The target is an acyl-CoA-binding protein from Comamonadaceae, possibly a single domain of it. Its binding site lies mainly on helices near the two ends of the chain, where small alanine side chains sit among acidic and polar ones.

Target sequence: MSDLNTAFEAAKEAALNMSERPDNQTLLKLYGLYKQGAHGDNNEPKPGFTDFVASAKWNAWNQCKGMAQDDAKQQYIDMIQELL

Starting antibody Fv: VH: QVKLVESGGGVVQPGRSLRLSCEASGFTFSKSFIHWVRQAPGKGLEWVAVILTKSGNTYYADSVKGRFTISRDNSKNTVFMQMDSLRAEDTAVYYCHRLTHEGKKLVSYWGQGTLVTVSS VL: DIQMTQSPSTLSASVGDRVTITCRASQSVKKWLAWYQQKAGKAPKLLIYKASSLQSGVPSRFSGSGSETDFTLTISSLQPDDVATYYCQQYNIVLVTFGQGTKVEIK

A model of the two together, with the target as the first chain:
């Protein structure tokens, strides 16, 4: 749907303009939803456990596994709108 | 106090171009999304375009895609709209509109509007 | 493209009447719905945001309700100062849309 994809791209751009930085757990949830919406299920190998940032990102995306891309796009959009 | 002032409207023939300006003051312009909204005489409000802040990304109503270009100059606190290939149906008062959150409240600001008339 | 349809297009009522205006979205806009008042020759003024939150300085006779696709603006007791055209606006992210407007008149 072109409106959903346009809103998803607009939400990604709006995220760059937030006046307050969300907490890290919120940022990880947004990251996971974005990756799921844009790419689908996480099929990347798990990073080494000492790379905390990469592991957190990988886990956030992996927690979205099985969610349809369009559902992830809509959840990402909704969450950005709450944060603006 | 927040102020938006549109200019650049006028009477032009179909197929010609106009450039609108919206000068802003009283807020952090570089962090604000700015919209253009138009209203044909005796008609309702129609959203036209928006420009984002850091990315500079732009989005347009289908009715104006490919003909209108919104841009901004943060050093001048000004948003522009270049309107090419104008048609009679583009005749309207054009408003600069700021829709933003201040805390948890939505805040909506409008300029006074500038009239564009596209007529033979 | 989210379409916003207002009803009625024109409404005539007496001072003191309860006035109800509806707005329907072609798909869910959650609670991201605003109501505006526009008097002749003037720019629109925000009345309600988030479907039901009253803007500062707006008389308490104005209220909003609804979510998802069906929204209502209510004026509990119409006053002469309320003669205007009213618009709903969805603002679910940067792609905004307005309803076509409802003109409110005094009989």
């Amino acid at each position: 749907m072109s409106d959903l994809n346009t809103a998803f791209e607009a939400a990604k751009e709006a995220a760059l303009n937030m006046s307050e930085r969300p907490d890290n757990q919120t940022l990880l949830k947004l990251y996971g939803l974005y990756k799921q919406g844009a790419h689908g299920d996480n099929n990347e190998p798990k990073p080494g456990f000492t790379d905390f940032v990469a592991s957190a990102k990988w886990n956030a995306w992996n927690q979205c596994k099985g969610m349809a891309q369009d559902d992830a796009k809509q959840q990402y959009i909704d969450m950005i709108q709450e944060l603006l | 106090q927040v102020k938006l002032v549109e200019s650049g409207g006028g009477v032009v023939q179909p197929g010609r171009s106009l450039r609108l300006s919206c000068e802003a003051s009283g807020f952090t312009f570089s962090k604000s999304f700015i919209h253009w909204v138009r209203q044909a005489p005796g008609k309702g409000l129609e959203w036209v375009a928006v420009i984002l802040t850091k990315s500079g990304n732009t989005y347009y109503a289908d009715s104006v895609k490919g003909r209108f270009t919104i841009s901004r100059d943060n050093s001048k606190n000004t948003v522009f709209m270049q309107m090419d290939s104008l048609r009679a149906e583009d005749t309207a008062v054009y408003y600069c509109h700021r829709l933003t959150h201040e805390g948890k409240k939505l805040v909506s600001y409008w300029g006074q509007g500038t009239l564009v008339t596209v007529s033979s | 493209d989210i379409q916003m349809t207002q009803s009625p297009s024109t409404l005539s009522a007496s001072v003191g009447d309860r006035v109800t205006i509806t707005c329907r979205a072609s798909q869910s806009v959650k609670k991201w719905l605003a109501w505006y008042q526009q008097k002749a020759g003037k720019a629109p003024k925000l009345l309600i945001y988030k479907a039901s939150s009253l803007q500062s300085g707006v008389p308490s006779r104005f209220s909003g309700s609804g979510s998802e696709t069906d929204f209502t603006l209510t004026i509990s007791s119409l006053q002469p100062d309320d003669v205007a055209t009213y618009y709903c606006q969805q603002y679910n992210i940067v792609l905004v849309t307005f309803g076509q407007g409802t003109k409110v008149e005094i009989k």

Antibody residues are marked HC (heavy chain) or LC (light chain) and numbered sequentially along each chain; unmarked residues belong to the target. All interfaces are generated by modelling, and the effects on binding are predicted from them rather than measured.

Initially, HC Leu52 and HC Tyr59 rest against Glu13 and Thr6, while HC Thr53 and HC Ser55 hydrogen-bond to Asn17 and Glu13. LC Ile93 and LC Val94 cover Ala11 and Ala10. Near the target's C terminus, LC Lys30 and LC Lys31 form salt bridges with Asp78 and Glu82, LC Trp32 lies across Gln81 and Glu82, and HC His101 meets Leu84.

Changing HC leucine 52 to glutamate and HC tyrosine 59 to aspartate is predicted to destabilize the complex greatly. The original side chains pack against Glu13 and Thr6, whereas the variant cannot be placed reliably. Carboxylates facing an acidic helix may be repelled, although the two substitutions cannot be judged separately.

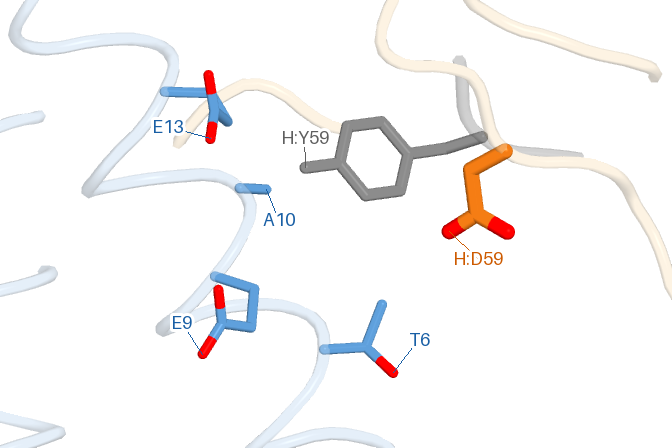
HC tyrosine 59 (gray) to aspartate (orange), overlaid on the earlier pose, with target Thr6, Glu9, Ala10 and Glu13 in blue. Only one of the repeated predictions is pictured each time, with dashes for its possible hydrogen bonds; the description keeps to bonds found in a majority of the models.

With HC phenylalanine 33 changed to isoleucine, predicted binding is reduced. The ring only grazes Ala14 and Asn17, yet no dependable pose emerges without it. These light contacts do not readily explain the loss.

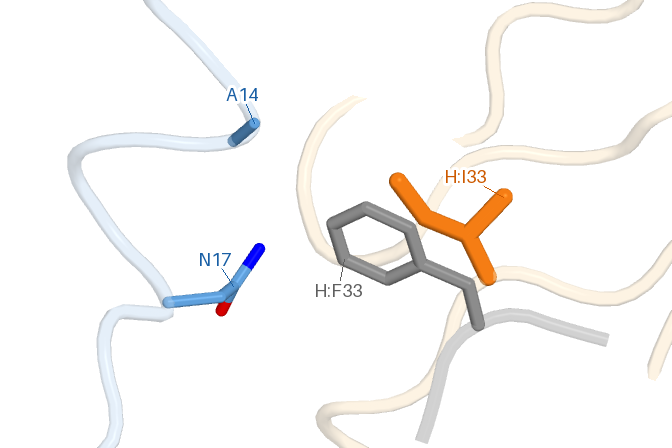
HC phenylalanine 33 to isoleucine, with target Ala14 and Asn17.

Changing HC asparagine 57 to arginine leaves predicted binding essentially unchanged. Asparagine has no steady partner, while arginine lies against Glu9 and forms a salt bridge with it. The bridge between LC Lys30 and Asp78 disappears, perhaps cancelling the gain, and the substitution is not kept.

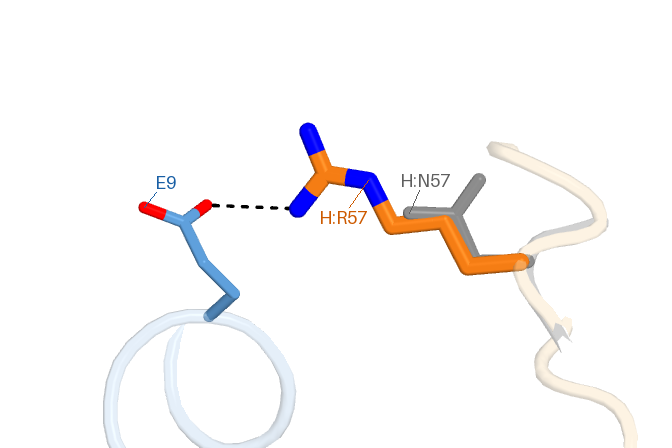
HC asparagine 57 to arginine beside target Glu9, with the earlier binder overlaid on the new pose.

A variant combining HC leucine 52 to arginine, HC asparagine 57 to arginine and HC histidine 101 to tyrosine ranks far lower than the starting design. Leucine and histidine originally contact Glu13 and Leu84, but the variant's pose is uncertain. Since HC Arg57 alone is tolerated, the other substitutions or their combination are the likelier cause.

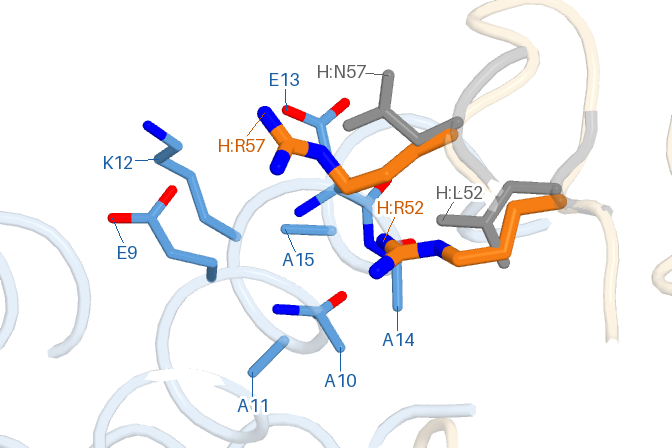
HC leucine 52 and asparagine 57 each to arginine, overlaid on the earlier pose, with target Glu9 through Ala15.

Predicted affinity holds roughly level when HC serine 55 is changed to lysine. The hydrogen bond to Glu13 goes, as does that between HC Thr53 and Asn17, and lysine finds no lasting partner. Those bonds therefore appear dispensable, but with nothing gained, serine stays.

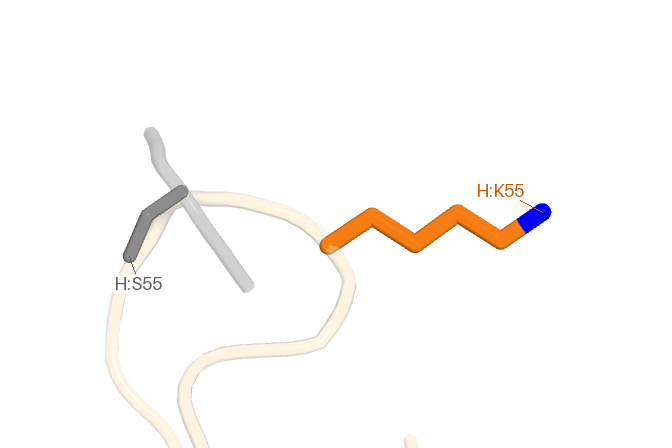
HC serine 55 to lysine, with the earlier binder overlaid on the new pose and no target residue near enough to draw.

Changing LC lysine 30 to glycine makes predicted affinity fall. Glycine cannot form the salt bridge to Asp78, and the variant has no well-defined placement. Lost charge pairing or a more flexible loop could be responsible.

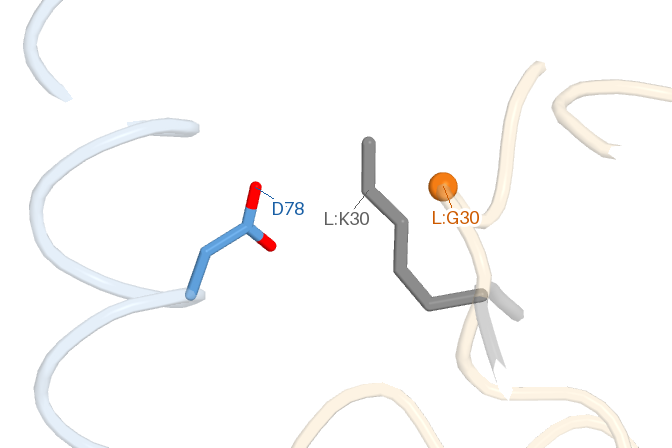
LC lysine 30 to glycine, with target Asp78.

Together, HC phenylalanine 33 to glutamine and LC isoleucine 93 to phenylalanine are predicted to destabilize the complex. The original residues lie by Ala14 and Ala11, respectively, and their replacements cannot be positioned with confidence. Losing the HC ring may again matter, or the new LC ring may crowd the helix.

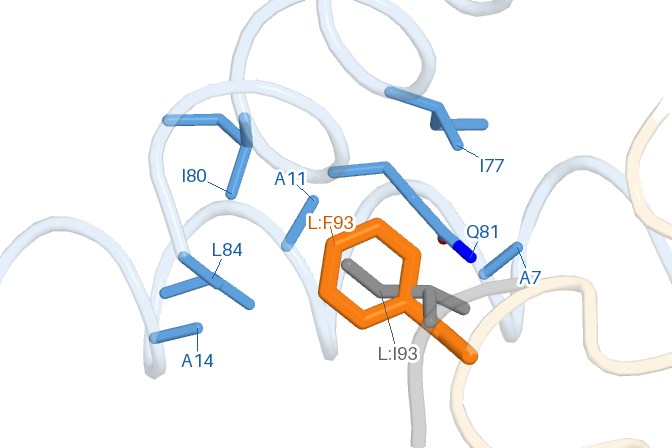
LC isoleucine 93 to phenylalanine, with target residues including Ala11, Ile80 and Gln81.

The substitution of HC serine 55 to tyrosine ranks about level with the start. Tyrosine trades the Glu13 hydrogen bond for packing against Leu16 and a backbone hydrogen bond to Asn17. Elsewhere, the HC gains contacts with Asn17, Ser19 and Leu84, but losses include the packing of HC Tyr59 against Thr6. The exchanges seem to balance, and the starting design remains the best design so far.

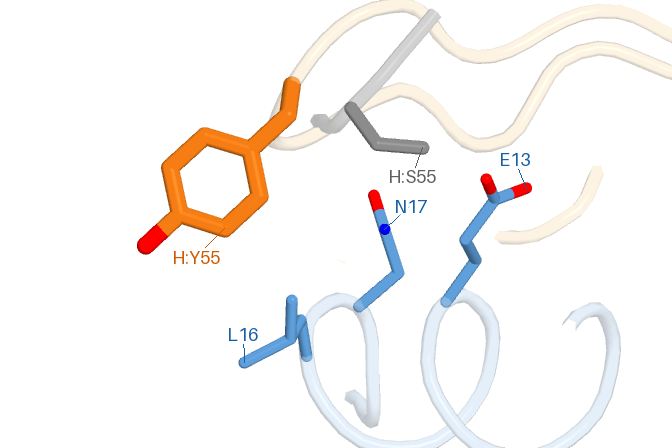
HC serine 55 to tyrosine, with target Glu13, Leu16 and Asn17.

With HC glycine 103 changed to arginine, predicted binding is improved. Glycine makes no consistent contact, and arginine merely brushes Ser19. The benefit may be indirect: HC Lys104 now packs against Leu84 and LC Lys30 against Asp78, although HC Thr53 loses its bond to Asn17. The substitution is carried forward.

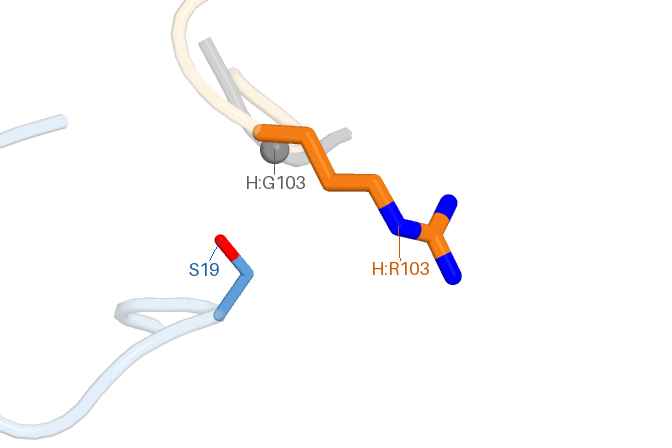
HC glycine 103 to arginine near target Ser19, with the earlier binder overlaid on the new pose.

Changing HC arginine 103 to phenylalanine raises predicted affinity further. Phenylalanine lies against Ser19 and Glu20 and makes a backbone hydrogen bond to Ser19, while the packing just gained by the two lysines is lost. A flat ring plausibly fits this target loop better than a flexible, charged side chain. This variant becomes the best design so far.

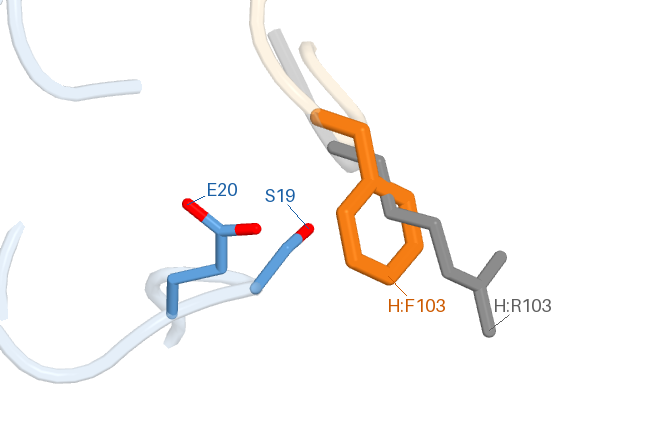
HC arginine 103 to phenylalanine, with target Ser19 and Glu20.

A variant with HC histidine 101 to tryptophan and LC asparagine 92 to tryptophan scores below that design. HC Trp101 keeps the Leu84 contact, and LC Trp92 packs against Ala7, Gln74 and Ile77, where asparagine only skims the surface. However, HC Lys31 leaves Asn17. The added bulk may shift the fit unfavorably, and neither tryptophan is kept.

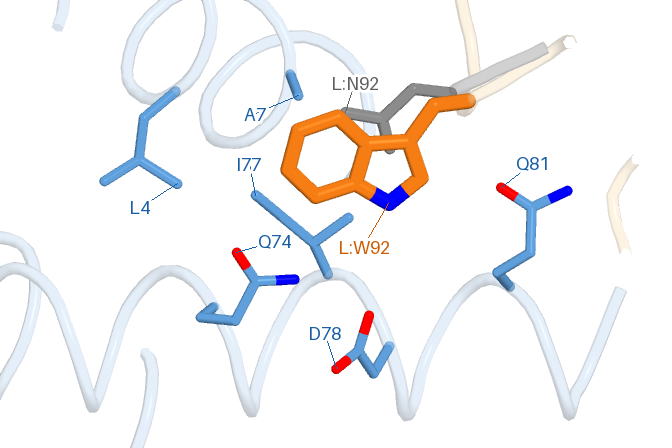
LC asparagine 92 to tryptophan, with target residues including Ala7, Gln74 and Ile77.

Combining HC leucine 52 to isoleucine, LC asparagine 92 to leucine and LC isoleucine 93 to leucine sharply reduces predicted binding. HC Ile52 still meets Ala10 and Glu13, and LC position 92 remains peripheral, but LC Leu93 exchanges Ala10, Ala11 and Gln81 for Ala7 and Ile77. Glu13 also loses packing from HC Phe33 and hydrogen bonding from HC Thr53. Side-chain branching may thus matter even when hydrophobicity is conserved, though no single substitution can be blamed.

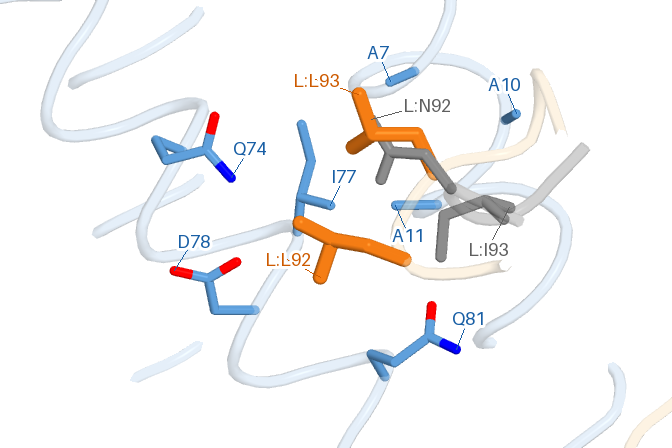
LC asparagine 92 and isoleucine 93 each to leucine, with target residues including Ala7, Ala11, Ile77 and Gln81.

When HC phenylalanine 103 is changed to serine and LC tryptophan 32 to phenylalanine, predicted affinity falls steeply. Serine loses touch with Ser19 and Glu20, and the smaller LC ring retains Gln81 but not Glu82. The salt bridge from LC Lys31 to Glu82 also goes, along with contacts from HC Lys31 to Asn17 and HC Lys104 to Leu84. Either larger ring may help support the surrounding interface, and both are retained.

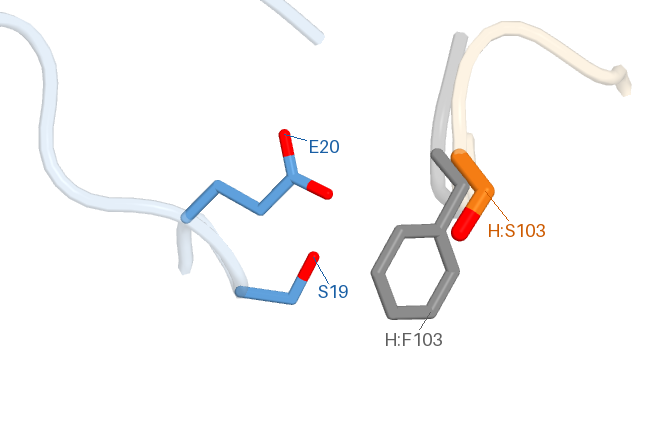
HC phenylalanine 103 to serine, with target Ser19 and Glu20.

Jointly, HC asparagine 57 to leucine, HC tyrosine 59 to methionine and LC asparagine 92 to serine are predicted to stabilize the complex. Leucine brings a previously unengaged position against Thr6 and Glu9. Methionine keeps Thr6 and reaches Asp3, giving up tyrosine's contact with Met1 and hydrogen bond to Glu9, while serine just grazes Gln81. HC Leu52 and HC Ser55 also settle against Glu9, and LC Asp1 no longer sits close to the like-charged Asp3. Closer packing along the helix may explain the gain, and all three substitutions are carried forward.

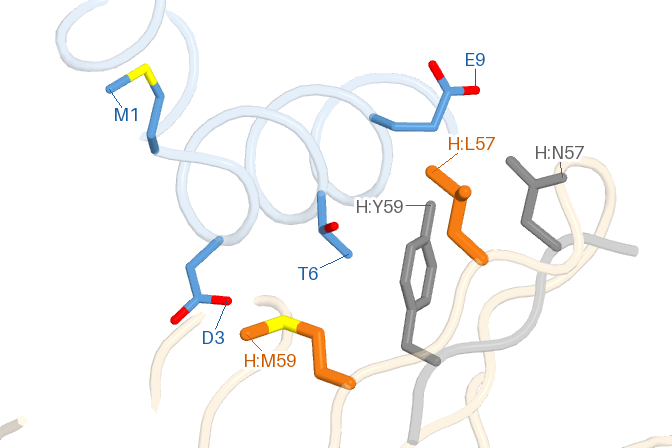
HC asparagine 57 to leucine and tyrosine 59 to methionine, with target Met1, Asp3, Thr6 and Glu9.

A variant with HC threonine 53 to phenylalanine and HC threonine 58 to serine scores above the best design so far. Phenylalanine preserves the backbone hydrogen bond to Glu13 and replaces threonine's side-chain bond with packing. Serine lightly meets Thr6, where threonine has no steady contact. HC Lys31 gains a backbone hydrogen bond to Asn17 and HC Phe33 regains Ala14, although some packing lapses, including that of HC Phe103 with Glu20. The ring may suit the nonpolar stem of Glu13, but the gain belongs to the pair, and both are kept.

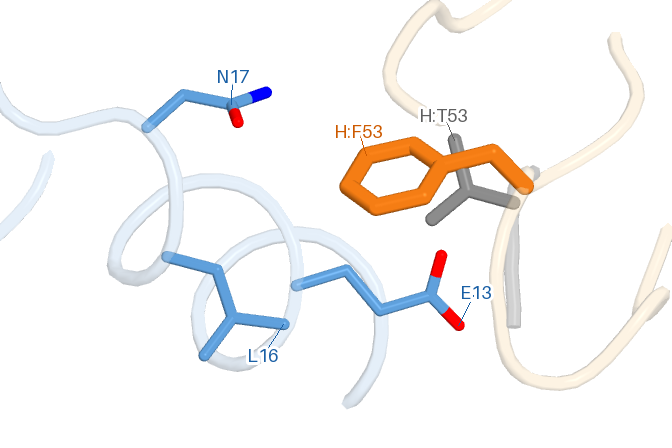
HC threonine 53 to phenylalanine, with target Glu13, Leu16 and Asn17.

This variant is the best overall, ranking far higher than the start with a confidently predicted interface. It carries HC Phe53, HC Leu57, HC Ser58, HC Met59, HC Phe103 and LC Ser92.

Final sequence: VH: QVKLVESGGGVVQPGRSLRLSCEASGFTFSKSFIHWVRQAPGKGLEWVAVILFKSGLSMYADSVKGRFTISRDNSKNTVFMQMDSLRAEDTAVYYCHRLTHEFKKLVSYWGQGTLVTVSS VL: DIQMTQSPSTLSASVGDRVTITCRASQSVKKWLAWYQQKAGKAPKLLIYKASSLQSGVPSRFSGSGSETDFTLTISSLQPDDVATYYCQQYSIVLVTFGQGTKVEIK

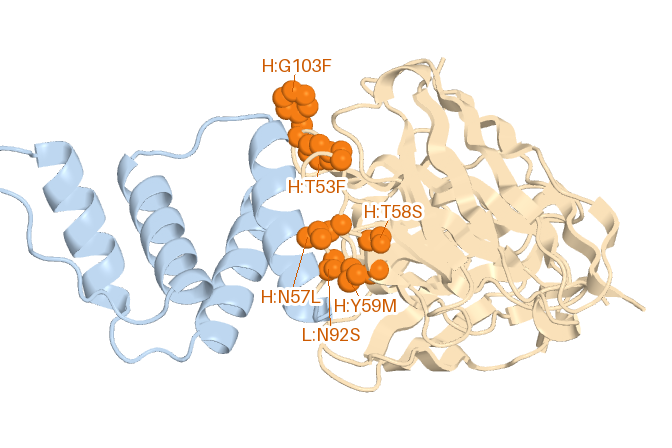
The final complex, with the target pale blue, the binder pale orange and side chains that differ from the start as orange spheres.

The predictions favor a binder that covers the target's N-terminal helix with hydrophobic side chains, despite its acidity. HC Phe33, HC Leu52, HC Phe53, HC Leu57 and HC Met59 supply this surface, while HC positions 53 to 55 hydrogen-bond to Glu13. The branched LC Ile93 spans both helices, and LC Val94 covers Ala10. At HC position 103, an aromatic ring against Ser19 is the gain most clearly traced to one residue. The C-terminal side favors positive charge at LC Lys30 and LC Lys31, opposite Asp78 and Glu82, a broad ring at LC Trp32, and contact with Leu84 from HC His101 and HC Lys104.

The predictions disfavor removing the ring of HC Phe33 or the side chain of LC Lys30, and show no benefit from positive charge at HC positions 55 or 57. On the weaker evidence of combined substitutions, they also discourage charge at HC position 52, larger rings at HC position 101, bulk at LC position 92, reshaping LC Ile93, and shrinking HC Phe103 or LC Trp32.